A loop tyrosine on the target, a peptidase A2 domain-containing protein from Sulfolobales, lay between the heavy and light chains of the starting antibody Fv and touched both. All interfaces described here were generated by a model, and all binding effects were predicted from them rather than measured.

Target sequence: MSLNPSKKTLKVIKFSDFYGNLIPLLKIRFECPKLGRDKLVLGLIDTGSRYTVVNKYTANECFTEDEMRSRYVDRVIINNREYYRYSFRFSFPQLDEISWNFNAAIIEYNPYPEEIVPAVILGREDFLRNIIVCMYKSEWMTLYID

Starting design: VH: QVQLQESGPGLVKPSETLSLTCTVSGFSISRYPLHWVRQAPGKGLEWLGVILYNGKTYYNTPFTSRLTISVDTSKNQFSLKLSSVTAADTAVYYCARFPNLLLDHWGQGTLVTVSS VL: EIVLTQSPDFQSVTPKEKVTITCRASQSADFLLHWYQQKPDQSPKLLIKHAEDLASGIPSRFSGSGSGTDFTLTINSLEAEDAATYYCQQLQGSQMTFGQGTKLEIK

Backbone model:
């Protein structure tokens, strides 16, 4: 199969519906050396987040402190707090298994009052720079890759 | 240690109201959606409904006119009331905790028999 | 409402054999499909979450796969204690649904 830089991959994905809360979720294969395989997790597409975030509980499940240290990239400020960012590989089964390395901050966040706790928040500087997302009445979205 | 325990009468007469309480320990009832699920003898699991942390409830469609789920945060308990019962409501009733779209902890279940 | 249909309803199995149970959703459940194990006279127990992830403490002989409408639970060398009824479960909208169950018995 030839790759054409101008050819777009069109995917149509329905928002996930949980008690009337319509949420733009993607399935992610997140690398997880401690498990010896990739871990399937939920990723939230979040235009309100500048940076991509991985939940601290997910990161701790998948990596040792030494592995995390070897992945260190830089420091960023999020909501007036300093966080370290690390490089991780993210693969997207719903997008033909395309893979990207994204820098992500590790932040602990709790499902309450949220009914859904995505393991990854897909932000503007990493995920959204690589993809065109069109959202339709919070019911479905189309995703294009240049 | 996370635990859930159902309690209530084991026998209820037809046309009366089935009333059960789930007492939880090891977590705050206000932090998780809480479900009732039942299982008629020899049958599969049937979801009844949920109460969210903010008090909002959703019921399985056939039960919307007969089912009430409520919470008492001061006692760390939530309850089920099913009105106008018939023999078809004879089942083991489970309460369960719901994080992340799944039921990770279940009570032991309590059998309720609807009989004259 | 998404209807989950499991196959088979019942299977008599021999220890050490590989067992495959399927769950088909009437509409896409994406990967948000979970499996529970219920042994005789016990409460259901979470077995597999999000189609493929083993719950804590679940033996590696269990595995799950699938997405969309077709999901599979596999036991790769049945043990006697695996005699149980298995249920798939999903939640979309305001309605949680279970499959009708698959009962495994030891020959």
């Amino acid at each position: 199969m030839s790759l054409n830089p101008s050819k777009k991959t069109l995917k149509v994905i329905k928002f996930s519906d949980f008690y009337g809360n319509l949420i733009p979720l993607l399935k992610i294969r997140f690398e997880c050396p401690k498990l010896g395989r990739d871990k399937l997790v939920l990723g939230l597409i979040d235009t309100g987040s500048r940076y991509t975030v991985v939940n601290k509980y997910t990161a701790n499940e998948c990596f040792t402190e030494d592995e995390m240290r070897s992945r260190y990239v830089d420091r960023v400020i999020i909501n007036n707090r300093e966080y370290y960012r690390y490089s991780f590989r993210f693969s997207f089964p719903q997008l033909d298994e395309i893979s990207w390395n994204f820098n992500a901050a590790i932040i602990e966040y709790n499902p309450y009052p949220e009914e859904i706790v995505p393991a990854v928040i897909l932000g503007r500087e990493d995920f959204l720079r690589n993809i065109i997302v069109c959202m339709y009445k919070s019911e479905w979205m189309t995703l294009y890759i240049d | 240690q996370v635990q859930l325990q159902e309690s209530g009468p084991g026998l209820v007469k037809p046309s009366e109201t089935l009333s059960l309480t789930c007492t939880v320990s090891g977590f705050s009832i206000s932090r998780y959606p809480l479900h009732w699920v039942r299982q008629a003898p020899g049958k599969g699991l049937e979801w009844l409904g949920v109460i969210l942390y903010n008090g909002k409830t959703y019921y399985n469609t056939p039960f919307t006119s007969r089912l009430t789920i409520s919470v008492d945060t001061s006692k760390n308990q939530f309850s089920l009331k099913l009105s106008s019962v018939t023999a078809a409501d004879t089942a083991v009733y489970y309460c369960a905790r719901f994080p992340n779209l799944l039921l990770d902890h279940w009570g032991q279940g309590t059998l309720v028999t609807v009989s004259s | 409402e998404i209807v989950l249909t499991q196959s088979p309803d019942f299977q008599s199995v021999t220890p050490k054999e590989k067992v495959t149970i399927t769950c088909r959703a009437s509409q896409s459940a994406d990967f948000l499909l979970h499996w529970y194990q219920q042994k005789p006279d016990q409460s259901p127990k979470l077995l597999i979450k999000h189609a493929e992830d083993l719950a804590s403490g679940i033996p590696s002989r269990f595995s799950g796969s699938g997405s969309g409408t077709d999901f599979t639970l596999t036991i790769n060398s049945l043990e006697a204690e695996d005699a149980a009824t298995y249920y798939c479960q999903q939640l979309q909208g305001s309605q949680m649904t279970f499959g009708q169950g698959t009962k495994l018995e030891i020959k």

Numbering was sequential along each chain. Beyond that tyrosine, Y19, the target presented hydrophobic F18, L42 and I116, a loop carrying acidic E114 and E115, and basic K27, R29, R37 and K39. The starting design served as the first lead.

The first candidate carried heavy-chain R31→S + N100→F. In CDR-H1, R31 had rested against target Y112, while N100 in CDR-H3 had hydrogen-bonded to the backbone of target V117. The binder bearing these edits was predicted to underperform the current lead by a wide margin. It could not be placed reliably on the target, so no contacts were available to explain the loss.

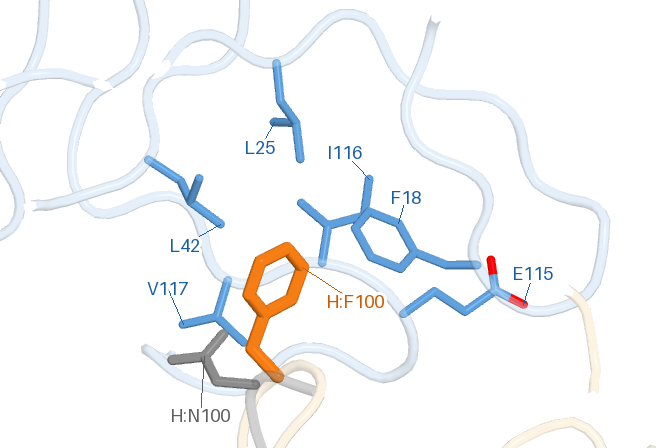
Heavy-chain N100→F near target F18, I116 and V117, with the old side chain in gray, the new one in orange and target residues in blue. The close-ups each come from a single predicted structure, whose polar contacts are dashed; the text goes by what most predictions agree on, which may be fewer bonds.

Heavy-chain Y58→F + N100→F paired the same CDR-H3 edit with a change to Y58, which had contacted target Y19. When these edits were introduced into the current lead, predicted binding was essentially unchanged, and neither was kept. F58 retained the Y19 contact, while F100 lost the hydrogen bond and only grazed target F18, E115 and I116. Tolerance of F100 here cast suspicion on R31→S in the preceding candidate, without isolating it.

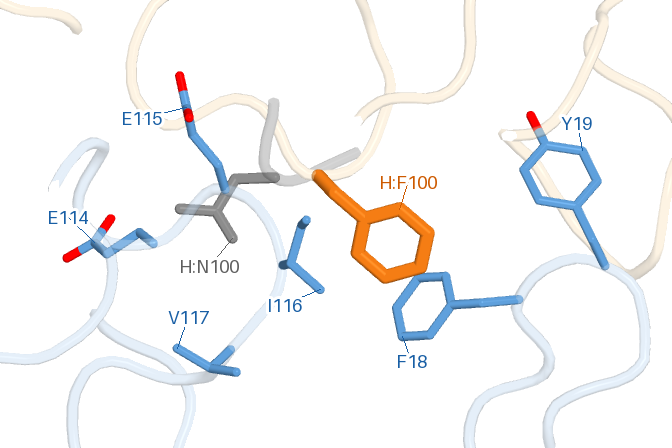
Heavy-chain N100→F with target F18, Y19 and E114 through V117.

Heavy-chain Y53→P + N100→I replaced a CDR-H2 ring lying against target Y112, P113 and E115, along with the asparagine bonded to target V117. The computed call was weaker binding than the current lead. No dependable pose emerged. Proline may have distorted the loop, and the isoleucine side chain could not supply a hydrogen bond.

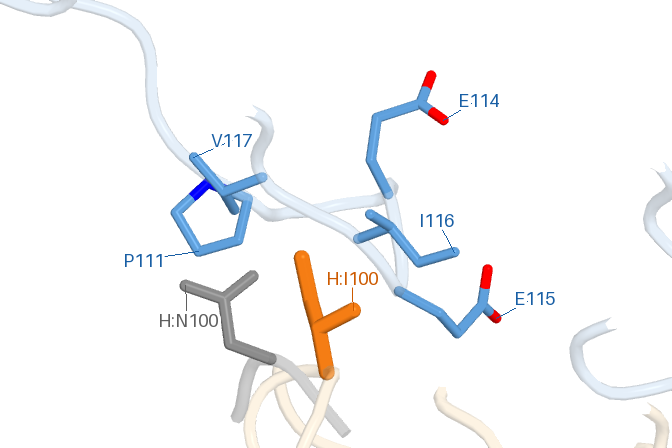
Heavy-chain N100→I, overlaid on the earlier design's pose, with target P111 and E114 through V117.

Heavy-chain R31→Y + N100→I again altered the residues touching target Y112 and V117. The binding outlook was likely negative relative to the current lead. The modelled placement was uncertain, leaving the cause open, although both candidates containing I100 had fallen short.

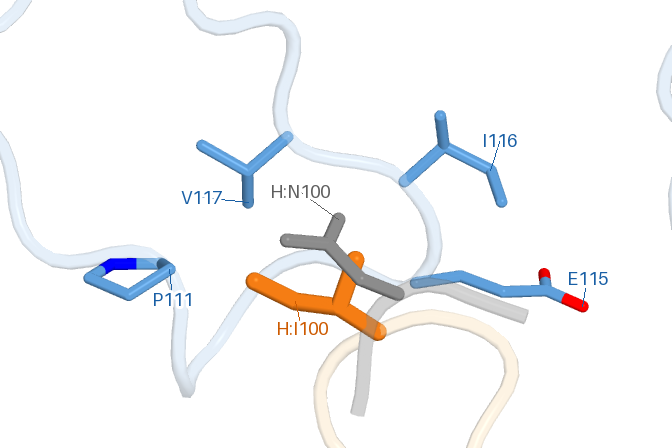
Heavy-chain N100→I beside target P111, E115, I116 and V117.

Light-chain D53→Y + Q92→G changed a CDR-L2 aspartate salt-bridged to target R37 and a CDR-L3 glutamine in marginal contact with target D17. Carrying both, the binder was predicted to be far weaker than the current lead. Its position on the target was unresolved. Lost charge pairing and a more flexible CDR-L3 were both plausible causes.

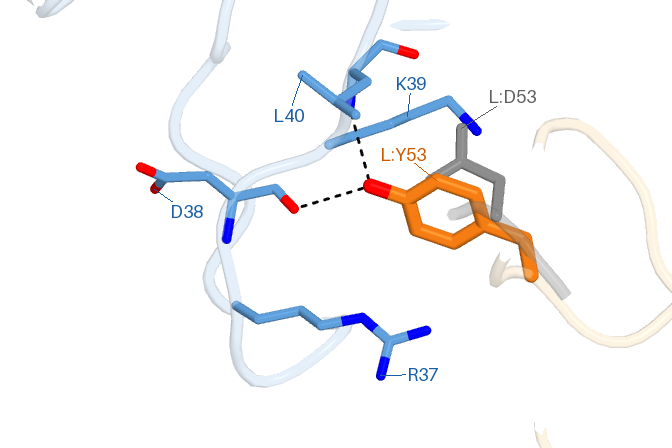
Light-chain D53→Y with target R37, D38, K39 and L40.

The next candidate combined heavy-chain L101→F + light-chain D53→E. L101 had sat against target F18 and I116, and D53 had paired with target R37. The change greatly helped predicted binding, and this candidate became the current lead. F101 kept the leucine's contacts and added target S16, D17 and L25, while heavy-chain P33 gained contact with target F18. E53 formed salt bridges to both R37 and K39 of the target and hydrogen-bonded to its L40 backbone. Each edit apparently preserved suitable chemistry while extending its reach, but their contributions were not separated.

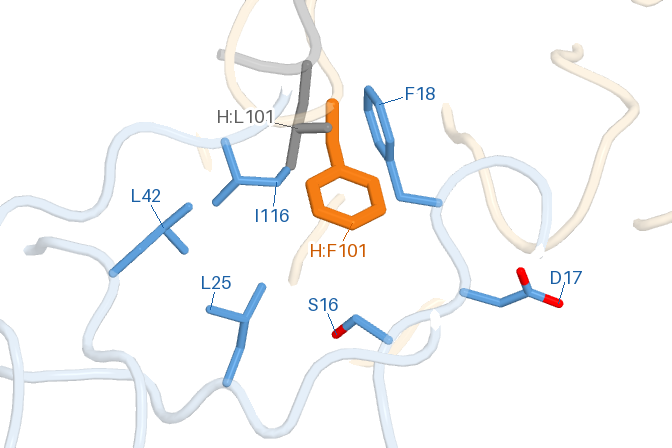
Heavy-chain L101→F among target S16, D17, F18, L25, L42 and I116.

Heavy-chain L52→N + Y53→F altered adjacent CDR-H2 residues, the leucine lying against target Y19 and the tyrosine against target P113 and E115. The binder bearing them underperformed the current lead in the prediction. N52 only brushed Y19, and F53 shifted to target E114 and E115. Reduced hydrophobic cover of Y19 may have outweighed the hydrogen bond that heavy-chain H35 regained with it.

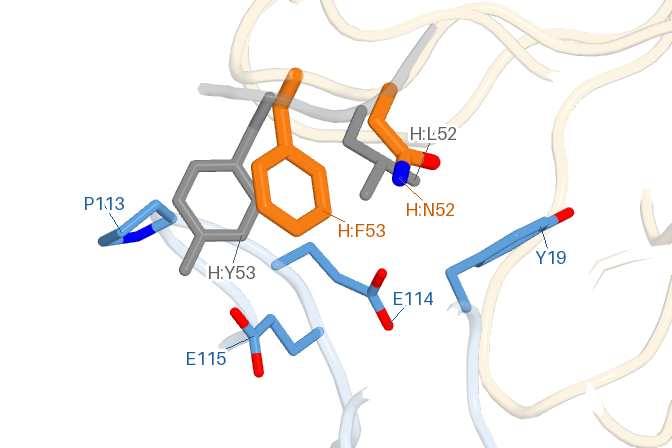
Heavy-chain L52→N + Y53→F with target Y19, P113, E114 and E115.

Heavy-chain V50→Y + light-chain M96→Y enlarged two neighbours of target Y19, which V50 had contacted closely and M96 only faintly. When the pair was introduced into the current lead, modelled binding was greatly weakened. No trustworthy complex was obtained, but two added rings could have crowded the space that Y19 occupied.

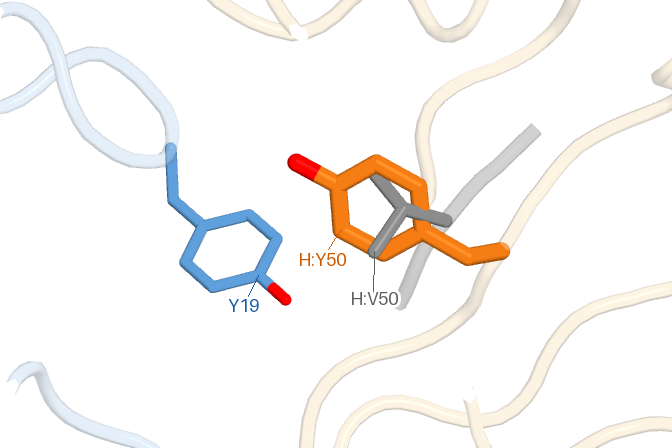
Heavy-chain V50→Y beside target Y19.

Heavy-chain R31→S + light-chain Q92→D replaced an arginine that now just reached target E114 and a glutamine hydrogen-bonded to the backbone of target D17. The computed call was much weaker binding than the current lead. S31 skimmed target P113 and E114, and D92 made no lasting contact. Hydrogen bonds from light-chain G93 to target D17 and from heavy-chain Y58 to target Y19 disappeared, as did the contact of heavy-chain F101 with target S16, although heavy-chain H35 bonded to Y19. Repulsion between D92 and target D17 was a possible cause, but R31→S had also accompanied an earlier large loss.

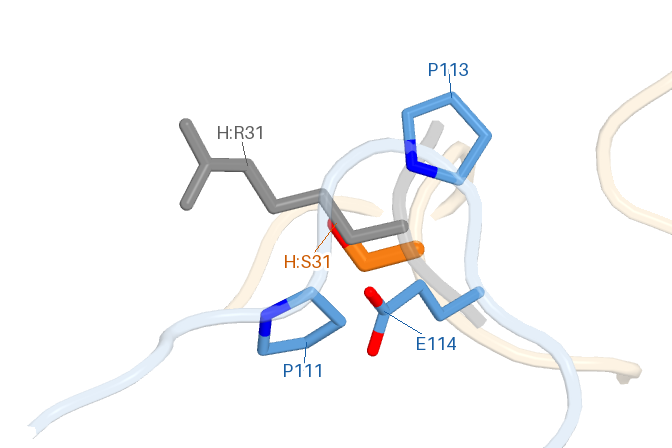
Heavy-chain R31→S with target P111, P113 and E114.

Light-chain K49→W + G93→L changed a framework lysine close to the similarly charged target K39 and a CDR-L3 glycine whose backbone bonded to those of target D17 and Y19. The predicted binding outlook was strongly negative against the current lead. The model gave no reliable arrangement. Any relief of repulsion may have been outweighed by tryptophan's bulk or by a side chain intruding where the backbones met.

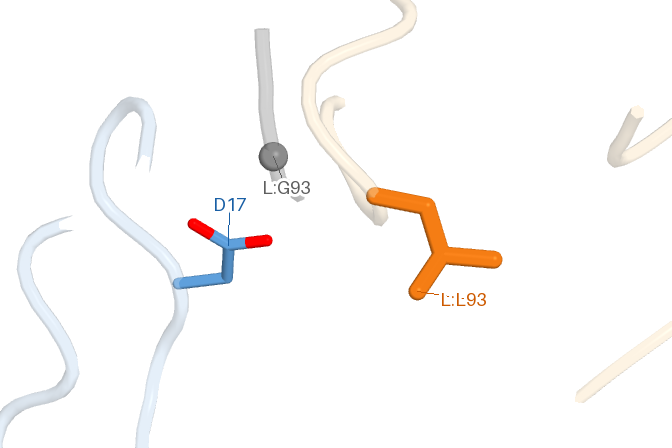
Light-chain G93→L beside target D17.

Light-chain F31→M + L32→W lay in CDR-L1, where F31 had covered target L26, K27, L42 and Q94, and L32 had lightly touched target S16 and L42. Carrying these edits, the binder was expected to be weaker than the current lead. M31 lost Q94, while W32 hydrogen-bonded to S16 and pressed against target L25 and L42. However, heavy-chain F101 lost L25, light-chain H50 lost L42, and light-chain E52 lost its salt bridge to K27. The tryptophan seemed to gain contacts at its neighbours' expense.

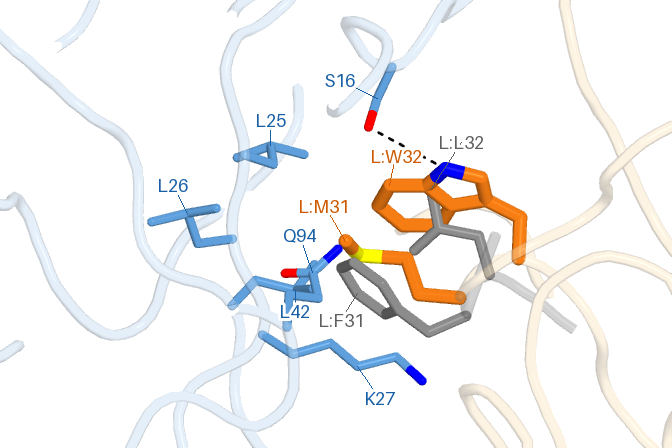
Light-chain F31→M + L32→W with target S16, L25, L26, K27, L42 and Q94.

Heavy-chain F98→Y + light-chain G93→R altered a ring set against target F18 and Y19 and the glycine bonded to target D17 and Y19. The change hurt predicted binding relative to the current lead. Y98 kept only F18. R93 retained a backbone hydrogen bond to D17 but lost Y19 and approached the positive target K14, while light-chain Q92 lost its bond to D17. Charge repulsion and a poorly accommodated hydroxyl may both have contributed.

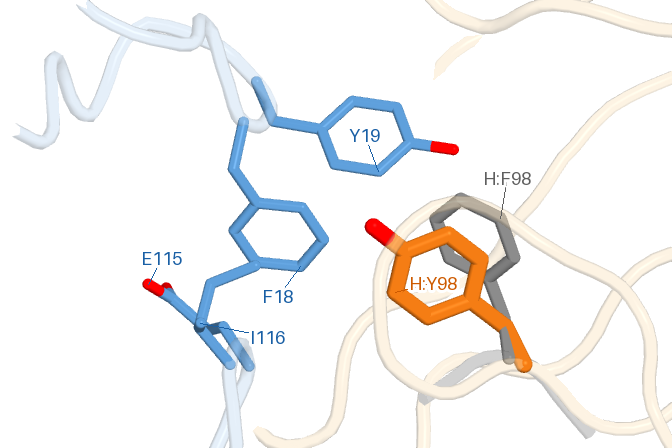
Heavy-chain F98→Y with target F18, Y19, E115 and I116.

Heavy-chain Y53→V + light-chain D30→G shortened the residue lying against target P113 and E115 and removed a CDR-L1 carboxylate that scarcely reached target K14. The binder bearing these edits was predicted to outperform the current lead and replaced it. V53 contacted E115 and hydrogen-bonded to it through its own backbone. G30 had no persistent contact, and heavy-chain Y58 lost its bond to the target Y19 backbone. The compact valine may have let CDR-H2 settle closer to E115, although a contribution from G30 could not be excluded.

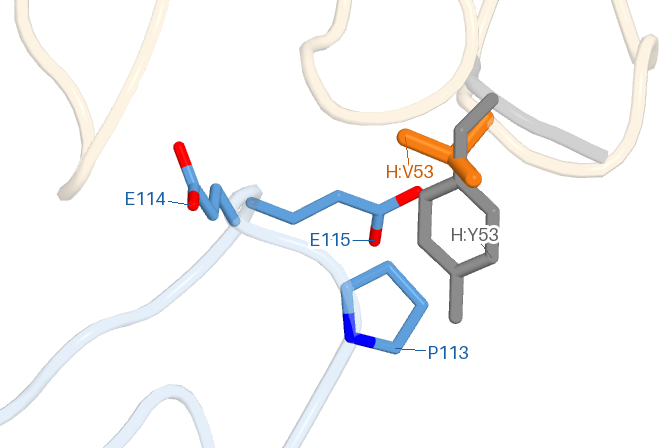
Heavy-chain Y53→V with target P113, E114 and E115.

Heavy-chain R31→E + Y32→E placed two acids in CDR-H1. In the current lead, R31 had formed a salt bridge with target E114, which Y32 touched only slightly. When the edits were introduced, predicted binding was weakened. E31 made glancing contact with target N110 and E114, E32 made none consistently, and heavy-chain F101 lost target D17. Negative charge probably suited this acidic target loop poorly.

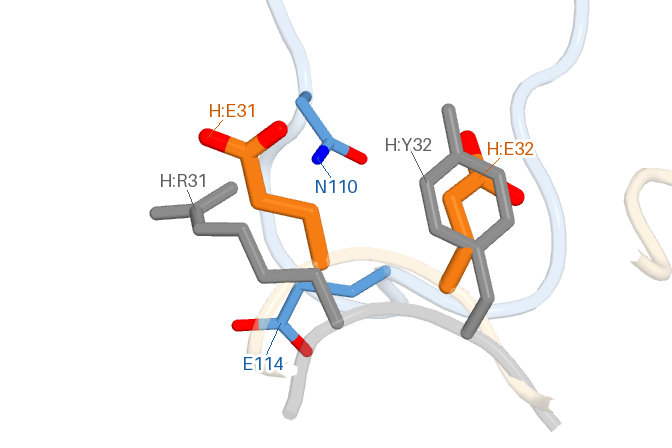
Heavy-chain R31→E + Y32→E with target N110 and E114.

Heavy-chain V53→R + light-chain L32→K replaced the valine bonded to target E115 and the leucine at the fringe of target S16 and L42. The computed call was far weaker binding than the current lead. R53 exchanged E115 for target P113, and K32 hydrogen-bonded to S16. Among other shifts, heavy-chain F101 lost target D17, and light-chain E53 no longer lay against target K39. The lost E115 bond and a charge beside hydrophobic L42 were plausible costs.

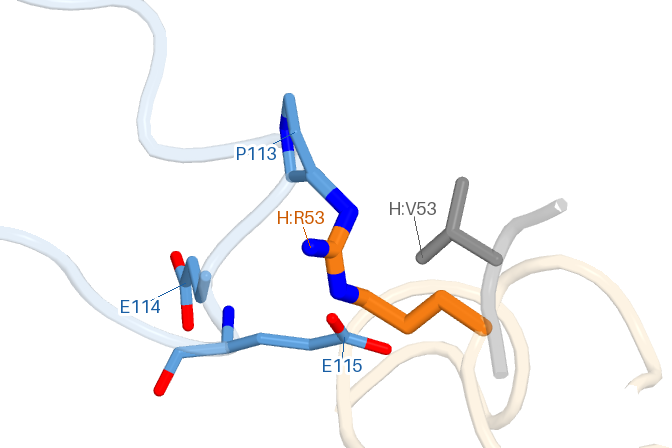
Heavy-chain V53→R with target P113, E114 and E115.

The best design overall carried heavy-chain Y53→V + L101→F and light-chain D30→G + D53→E. Its interface was modelled with confidence, and it was predicted to bind far better than the starting design.

Final design: VH: QVQLQESGPGLVKPSETLSLTCTVSGFSISRYPLHWVRQAPGKGLEWLGVILVNGKTYYNTPFTSRLTISVDTSKNQFSLKLSSVTAADTAVYYCARFPNFLLDHWGQGTLVTVSS VL: EIVLTQSPDFQSVTPKEKVTITCRASQSAGFLLHWYQQKPDQSPKLLIKHAEELASGIPSRFSGSGSGTDFTLTINSLEAEDAATYYCQQLQGSQMTFGQGTKLEIK

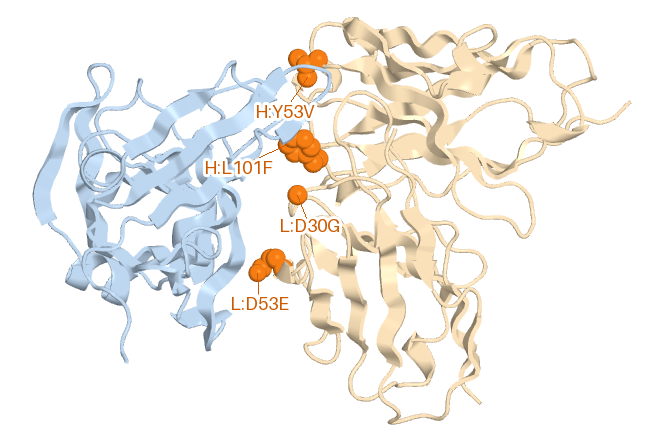
The whole final complex, with the target in pale blue, the binder in pale orange and side chains differing from the start as orange spheres.

Taken together, the predictions favored a close, largely hydrophobic enclosure of target F18 and Y19, built from heavy-chain V50, L52, Y58 and F98 and light-chain L91. Aromatic rings at heavy-chain 101 and light-chain 31 covered the adjoining surface around target L25. Hydrogen bonds to the target backbone came from heavy-chain N100 and light-chain Q92 and G93, and no candidate replacing them improved. At the edges, the favored design set light-chain glutamates 52 and 53 against target K27, R29, R37 and K39, heavy-chain R31 against target E114, and a compact valine at heavy-chain 53 against target E115.

Because the edits came in pairs, preferences at single positions remained inferences. Within that limit, the predictions argued against added bulk or polarity around target Y19, a large side chain at light-chain 93, bulky or charged residues at light-chain 32, and acids facing target D17 or E114. They favored keeping each patch's chemical match while adjusting side-chain size to fit.